# Mutating a nanobody against BBR47_25280

The target is the nucleotide-binding protein BBR47_25280 from Brevibacillus brevis.

Target sequence: MSKESSFDIVSKVELAEVNNAIQTALKEIENRFDFKGSKSSISLEKEELVLVSDDDFKLSQVKDILLGKLVKRDVPIKNLDYGKIEPAAGGTVRQRAKLVQGIDKDNAKKINSIIKDTGLKVKTQIQDDQIRVTGKSKDELQQIINAIRKADLPLEVQFINYR

Starting nanobody, numbered sequentially: QVQLQESGGGLVQPGGSLRLSCTASESIFILSNMGWYRQISGKERELVARIRIQTDIIDYSDSVKGRFTITRDNTKNTVYLQMNSLKRGDTAVYYCNAKLYTSSGSEDIWGQGTQVTVSS

Backbone model:
Amino acid sequence: MSKESSFDIVSKVELAEVNNAIQTALKEIENRFDFKGSKSSISLEKEELVLVSDDDFKLSQVKDILLGKLVKRDVPIKNLDYGKIEPAAGGTVRQRAKLVQGIDKDNAKKINSIIKDTGLKVKTQIQDDQIRVTGKSKDELQQIINAIRKADLPLEVQFINYR
Amino acid sequence: QVQLQESGGGLVQPGGSLRLSCTASESIFILSNMGWYRQISGKERELVARIRIQTDIIDYSDSVKGRFTITRDNTKNTVYLQMNSLKRGDTAVYYCNAKLYTSSGSEDIWGQGTQVTVSS
């Protein structure tokens, strides 16, 4: 067996933690004076956050509260893909955010391009919704990780099984 | 296997300062976050400060916000906790913590802890 080093690139959002963050955010909203009488709500529909509030400004406050709770639970907030703010029932506004799960084909291509641009001779394998990177040197793999970290990807990635 | 080595604890008077450091045995870029928890005698460990490695998002507990600052030195695989305006209530064992994701979930890695005592 040749002596090779490897790691997996993943992007995971734990829905249970998202739900927990939502409940904590809703509790803060319920207790804040500046939200008394507000039509503010947060829900998770499959893998999509649905934010509703009185107007654009109040919606931004709801979003800030939720983001804080998500961060405290180690949820990668970069994986939230926000849609447009739309009018909703009762004179409210609504914004949806998709939770990006795993590494899709487009993001895998971006990651592979970043790896290729390093010039380092490593092997990449797409395995379902993750990427395995294999090379002969831990120093080279650390350079690959650093390059990926510096890149402006539309999601947060995590590195697992580093060997 | 990633190991964490802490230093910098000690005895200090109220209003004083201490700087804790924690060095990882591997590149910190493989970690999702790194930071500090503390255990006040008779209580459970609680978050003090944490930095998310990919995004530099920092999370401070409310009790230390404005007094403590977490920073990092990627070339030394080290995070620092600058603790200013220390209060008696900050007396605790401070633990360096890092999170490493595995295929089956996540793993917390803990240092051995360093005692911080704030007493006149």
């Amino acid at each position: 067996m040749s002596k090779e080093s490897s790691f997996d690139i993943v992007s995971k959002v734990e829905l249970a933690e998202v739900n927990n963050a939502i409940q904590t955010a809703l509790k803060e909203i319920e207790n804040r004076f500046d939200f008394k009488g507000s039509k503010s709500s947060i829900s998770l529909e499959k893998e999509e956050l649905v934010l509703v509030s009185d107007d654009d400004f109040k919606l931004s406050q709801v979003k800030d509260i939720l983001l804080g709770k998500l961060v405290k639970r180690d949820v990668p907030i970069k994986n939230l893909d926000y849609g447009k703010i739309e009018p909703a029932a009762g004179g409210t506004v609504r914004q949806r955010a998709k939770l990006v799960q795993g590494i899709d084909k487009d993001n895998a291509k971006k990651i592979n391009s970043i790896i290729k641009d390093t010039g380092l001779k490593v092997k990449t394998q797409i395995q379902d919704d993750q990427i395995r990177v294999t090379g002969k040197s831990k120093d080279e793999l650390q350079q690959i990780i650093n390059a990926i970290r510096k890149a402006d990807l539309p999601l947060e990635v995590q590195f697992i099984n580093y060997r | 296997q990633v190991q964490l080595q802490e230093s910098g604890g000690g005895l200090v008077q109220p209003g004083g300062s201490l700087r804790l450091s924690c060095t990882a045995s591997e590149s910190i870029f493989i970690l999702s976050n790194m930071g500090w928890y503390r255990q006040i005698s008779g209580k459970e460990r609680e978050l003090v400060a944490r930095i998310r490695i990919q995004t530099d998002i920092i999370d401070y507990s409310d009790s230390v916000k404005g007094r403590f600052t977490i920073t990092r030195d990627n070339t030394k695989n080290t995070v620092y906790l600058q603790m200013n305006s220390l209060k008696r209530g900050d007396t605790a064992v401070y633990y360096c913590n890092a999170k490493l994701y595995t295929s089956s979930g996540s793993e917390d890695i803990w240092g051995q802890g360093t005692q911080v005592t704030v007493s006149s």

All structures and binding effects here are computer predictions, not laboratory measurements.

## Round 1: Y101→D + G105→W

Q: In the nanobody's CDR3, Y101 rests against target Q158 and G105 grazes target K12. What do an acid and a bulky aromatic do here?

A: The variant is a poorer predicted binder, so the start remains the running best. No reliable pose emerges, leaving the cause unclear.

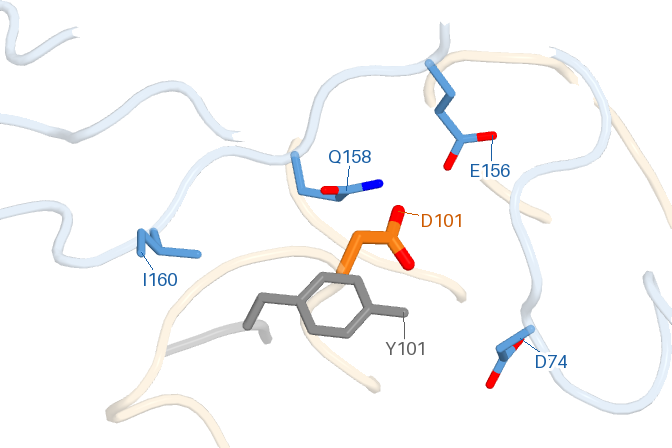
Y101→D overlaid on the earlier pose near target Q158 and I160, with the old side chain gray, the new one orange and target residues blue. Dashes in these pictures mark polar contacts in a single prediction; the text follows the consensus of the predictions, so the two can differ.

## Round 2: F29→W + L100→A

Q: CDR1's F29 brushes target R149, while CDR3's L100 has no lasting target contact. How does enlarging one and trimming the other fare?

A: The pair is predicted to be damaging and is dropped. The model cannot place this variant confidently, so contacts offer no explanation.

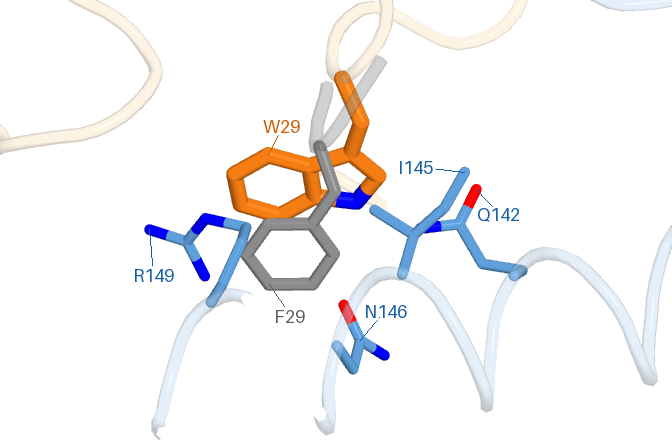
F29→W near target Q142, I145, N146 and R149.

## Round 3: F29→V + I53→F

Q: F29 brushes target R149, to which the backbone of CDR2's I53 hydrogen-bonds. What if 29 shrinks and 53 turns aromatic?

A: This is predicted to strengthen binding and becomes the running best. V29 nestles against target Q142 and I145, and F53 lies against R149. The nanobody's Q54 and the backbones of V29 and L31 now hydrogen-bond to R149, which is no longer close to the like charge of framework R72. CDR1 probably sits better on this helix, though the mutations share the credit.

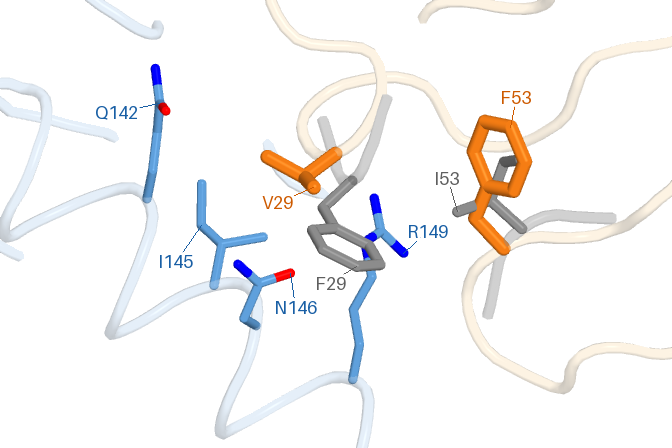
F29→V + I53→F beside target Q142, I145 and R149.

## Round 4: R52→W + I57→Y

Q: In CDR2, R52 forms salt bridges with target D74 and E156, and I57 skims target V71. Can aromatics take their places?

A: The pair is predicted to be tolerated, with no clear gain, and is not kept. Both rings contact V71, and W52 also touches target K72 and hydrogen-bonds to D74. The added packing may offset the lost salt bridges, including the one from nanobody K99 to D74.

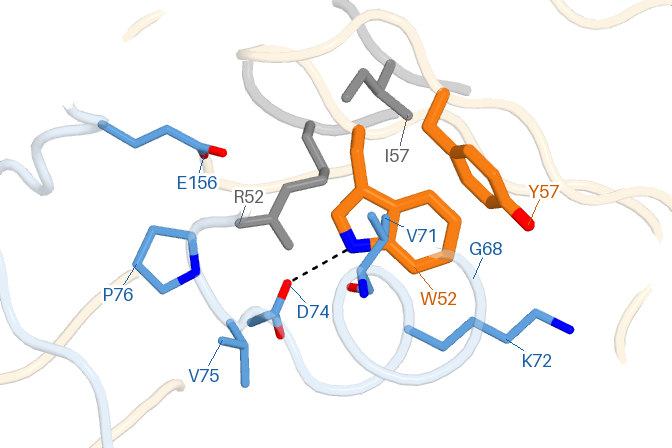
R52→W + I57→Y beside target V71, K72, D74 and E156.

## Round 5: I30→T + T55→I

Q: CDR1's I30 leans on target Y162, and CDR2's T55 on target K78. What happens when they trade side chains?

A: The variant is less likely to bind, by the model, and is set aside. T30 touches target F159 and Y162, and I55 meets target E156. Nanobody R52 loses its hydrogen bond to D74's backbone, and Q54 its bond to R149, which may explain the decline.

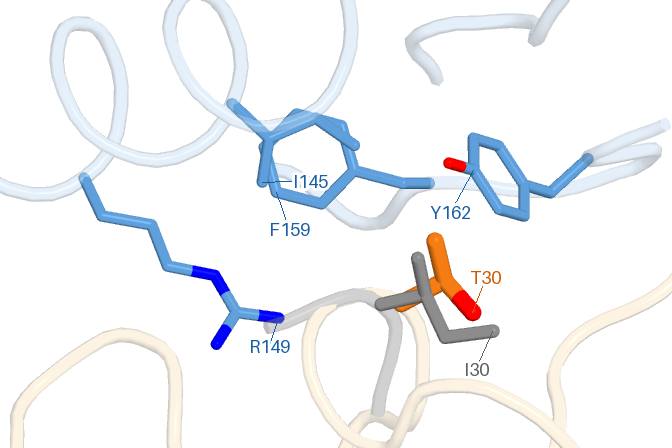
I30→T near target I145, F159 and Y162.

## Round 6: K99→R

Q: CDR3's K99 forms a salt bridge with target D74. Does the kind of positive side chain matter?

A: The mutation is predicted to be harmless but no real help, so the running best stands. Arginine makes the same bridge, suggesting that either base serves.

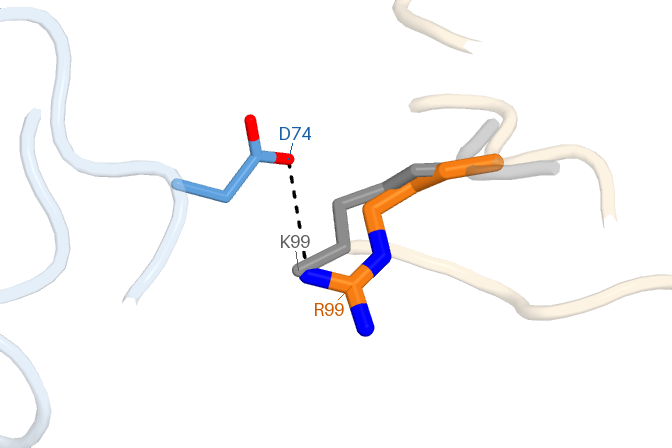
K99→R beside target D74.

## Round 7: K99→R + S106→Y

Q: K99 pairs with target D74, and S106, also in CDR3, hydrogen-bonds to target E14. What does arginine do alongside a tyrosine?

A: Together they make a better predicted binder, the new running best. R99 keeps the bridge, while Y106 lies against D74 and hydrogen-bonds to its backbone. Nanobody R52 shifts toward target V71, and Y101 reaches target V10. Since K99→R alone changed little, tyrosine likely supplies the gain by offering both a broad ring and a hydroxyl.

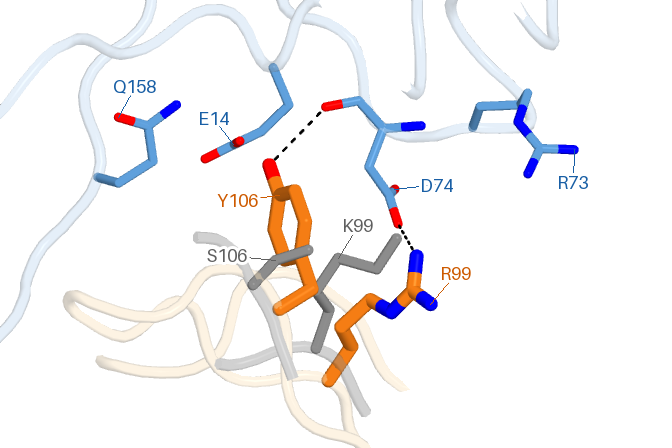
S106→Y + K99→R near target E14, R73 and D74.

## Round 8: S27→Y + F53→Y

Q: CDR1's S27 contacts target Q142, and F53 rests against target R149. How does tyrosine suit these positions?

A: The pair is predicted to weaken binding and is discarded. Y27 only grazes target Q142 and Y162. Y53 stays against R149, but nanobody Q54 loses its hydrogen bond there, and Y101 leaves V10. The extra hydroxyl at 53 may disturb its neighbor, although neither mutation is isolated.

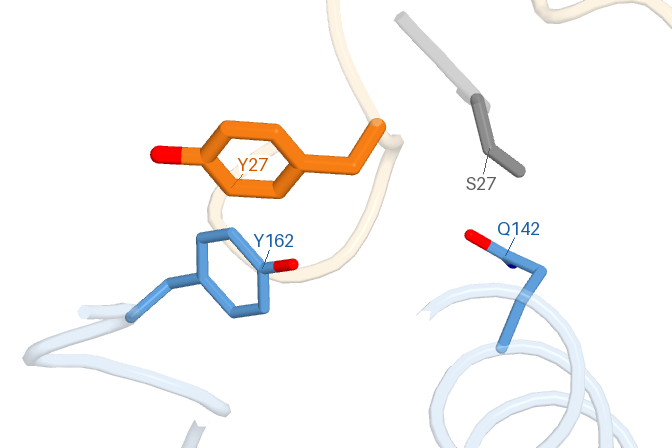
S27→Y near target Q142 and Y162.

## Round 9: L31→G

Q: CDR1's L31 hydrogen-bonds to target R149 through its backbone. Does it need a side chain?

A: Removing it is predicted to be very harmful, so leucine stays. The pose shifts, G31 only skims target F159, and nanobody V29 loses both its contact with I145 and its hydrogen bond to R149. Leucine probably holds the loop in a shape that flexible glycine cannot maintain.

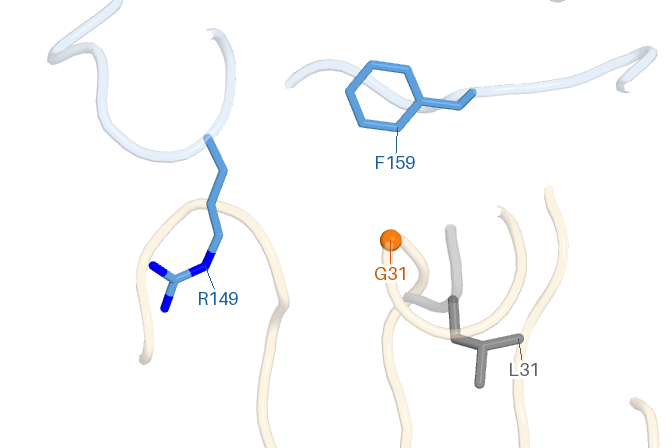
L31→G near target R149 and F159.

## Round 10: V29→F + R99→L

Q: V29 sits against target Q142, I145 and N146 and hydrogen-bonds to R149, while R99 bridges to target D74. What follows from restoring phenylalanine and removing the charge?

A: By the model, this variant is less likely to bind, and it is not kept. F29 retains the other contacts but loses Q142. L99 touches D74 without being able to pair with its charge. Either loss could be responsible.

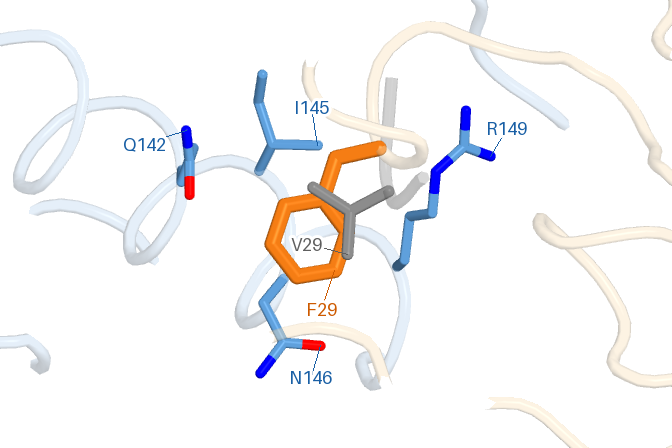
V29→F beside target Q142, I145, N146 and R149.

## Round 11: R52→H + F53→W

Q: R52 hydrogen-bonds to the backbone of target V71 and K72 and bridges to D74, while F53 contacts target R149. How do histidine and tryptophan compare?

A: They give a far poorer predicted binder, leaving the running best unchanged. No dependable pose results. Histidine is shorter and mostly uncharged, and tryptophan may crowd the site, but both explanations are conjecture.

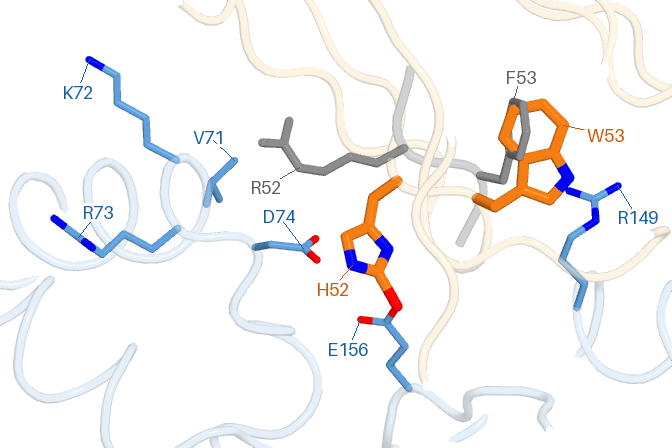
R52→H + F53→W near target V71, K72, D74 and R149.

## Round 12: R50→Q + R99→D

Q: CDR2's R50 hydrogen-bonds to the backbone of target K72, and R99 pairs with target D74. What if one turns neutral and the other acidic?

A: This is predicted to be severely damaging and is dropped. The model finds no convincing pose. Plausibly D99 repels D74, while Q50 removes more positive charge from the area.

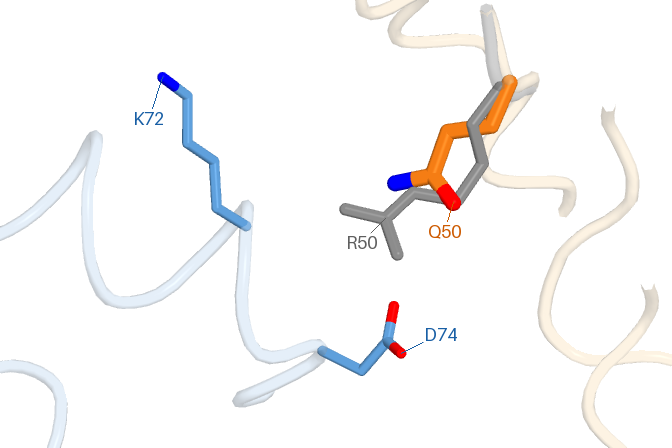
R50→Q overlaid on the earlier pose near target K72 and D74.

## Round 13: Y101→K

Q: Y101 now touches target V10, K12, E14, Q158 and I160, and hydrogen-bonds to E14. How does lysine fare in its place?

A: Lysine is predicted to be advantageous and joins the running best. K101 forms a salt bridge with E14 while still lying along Q158 and I160, and the backbone of nanobody S103 gains a hydrogen bond to K12. A long chain with a positive tip seems to suit this spot, consistent with the poorer variant carrying aspartate here in round 1.

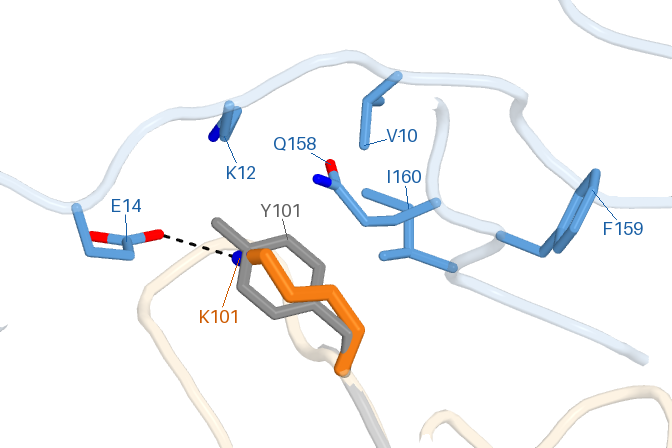
Y101→K beside target K12, E14, Q158 and I160.

## Round 14: F53→I + S103→W

Q: F53 now just brushes target R149, and CDR3's S103 bonds to target K12 through its backbone. What do isoleucine and tryptophan bring?

A: The pair is predicted to weaken binding sharply and is not carried forward. I53 contacts R149, W103 keeps the backbone bond, and nanobody V29 loses Q142. These small differences do not explain so large a drop.

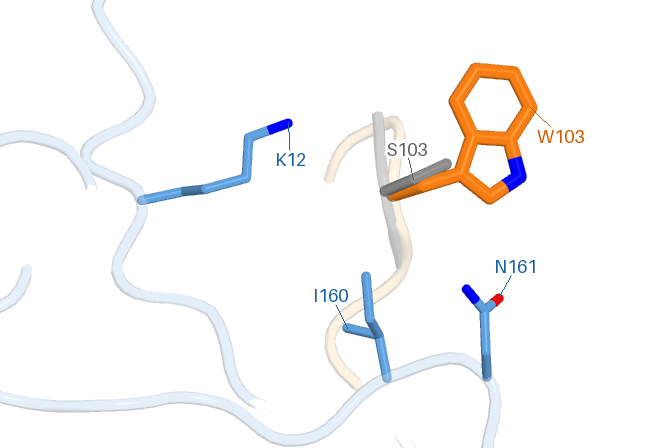
S103→W near target K12, I160 and N161.

## Round 15: S27→Y + T55→S

Q: S27 contacts target Q142, and T55 only grazes target E156. What does tyrosine at 27 do with serine at 55?

A: The combination is predicted to be helpful and becomes the running best. Y27 lies against target K138, D139 and Q142, hydrogen-bonding to D139, while S55 has no lasting contact. Nanobody E26 gains a salt bridge with K138 and contact with Y162, and R99 adds a bridge to target E17. The wider CDR1 footprint may account for the gain, but round 8 suggests that Y27's value depends on the surrounding sequence.

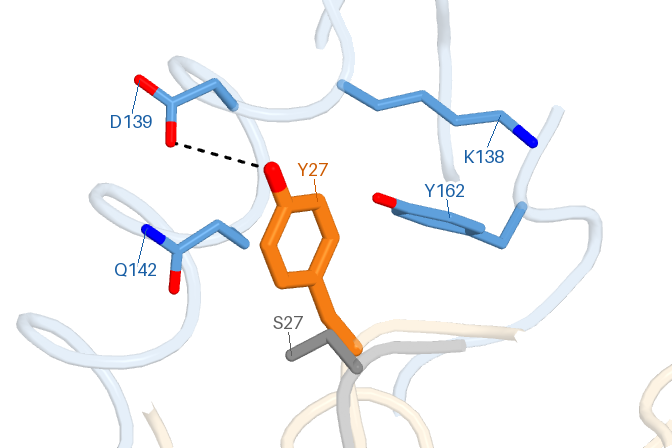
S27→Y beside target K138, D139, Q142 and Y162.

## Round 16: R52→V

Q: R52 touches target V71, hydrogen-bonds to its backbone and bridges to D74. Can a small hydrophobic residue substitute?

A: Valine makes a poorer predicted binder, so arginine stays. V52 only skims V71 and D74, although nanobody R50 picks up a bridge to D74. Since tryptophan was tolerated in round 4's pair, reach and hydrogen bonding may matter here more than charge alone.

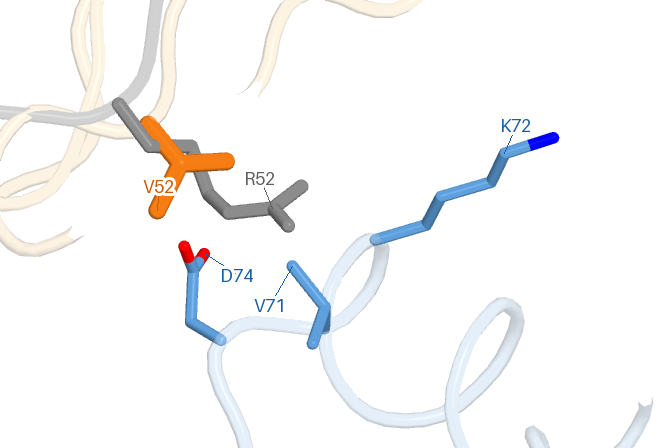
R52→V beside target V71, K72 and D74.

## What the target wants

The overall best is the round 15 design, a far better predicted binder than the start. It carries S27→Y + F29→V + I53→F + T55→S + K99→R + Y101→K + S106→Y.

Final sequence: QVQLQESGGGLVQPGGSLRLSCTASEYIVILSNMGWYRQISGKERELVARIRFQSDIIDYSDSVKGRFTITRDNTKNTVYLQMNSLKRGDTAVYYCNARLKTSSGYEDIWGQGTQVTVSS

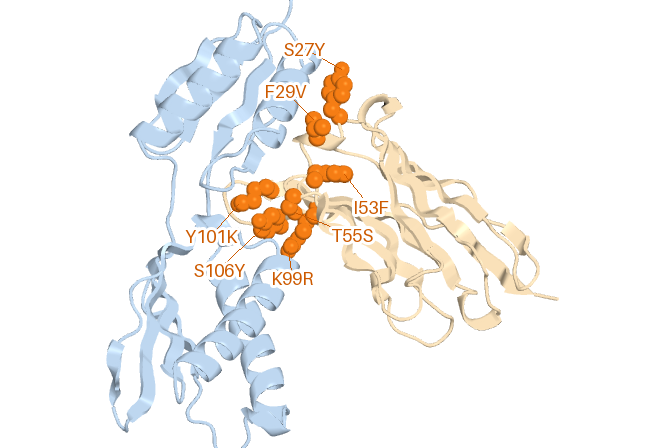
The final complex, with the target pale blue, the nanobody pale orange and the changed side chains as orange spheres.

Along the target helix from K138 to R149, the predictions favor a well-seated CDR1: E26 pairing with K138, tyrosine at 27 in this background, compact valine at 29, and leucine at 31. The backbones of 29 and 31 hydrogen-bond to R149, as does CDR2's Q54, with phenylalanine at 53 alongside.

Around target V71, K72 and D74, they favor long hydrogen-bonding side chains at nanobody 50 and 52, a base at 99 and tyrosine at 106. Target E14 is best met by lysine at 101.

The predictions argue against glycine at 31 and valine at 52, each tested alone. Less certainly, because they came in pairs, they also disfavor large aromatics at 29, replacing F53, tryptophan at 103 or 105, losing the charge at 99, and acids facing target D74 or E14.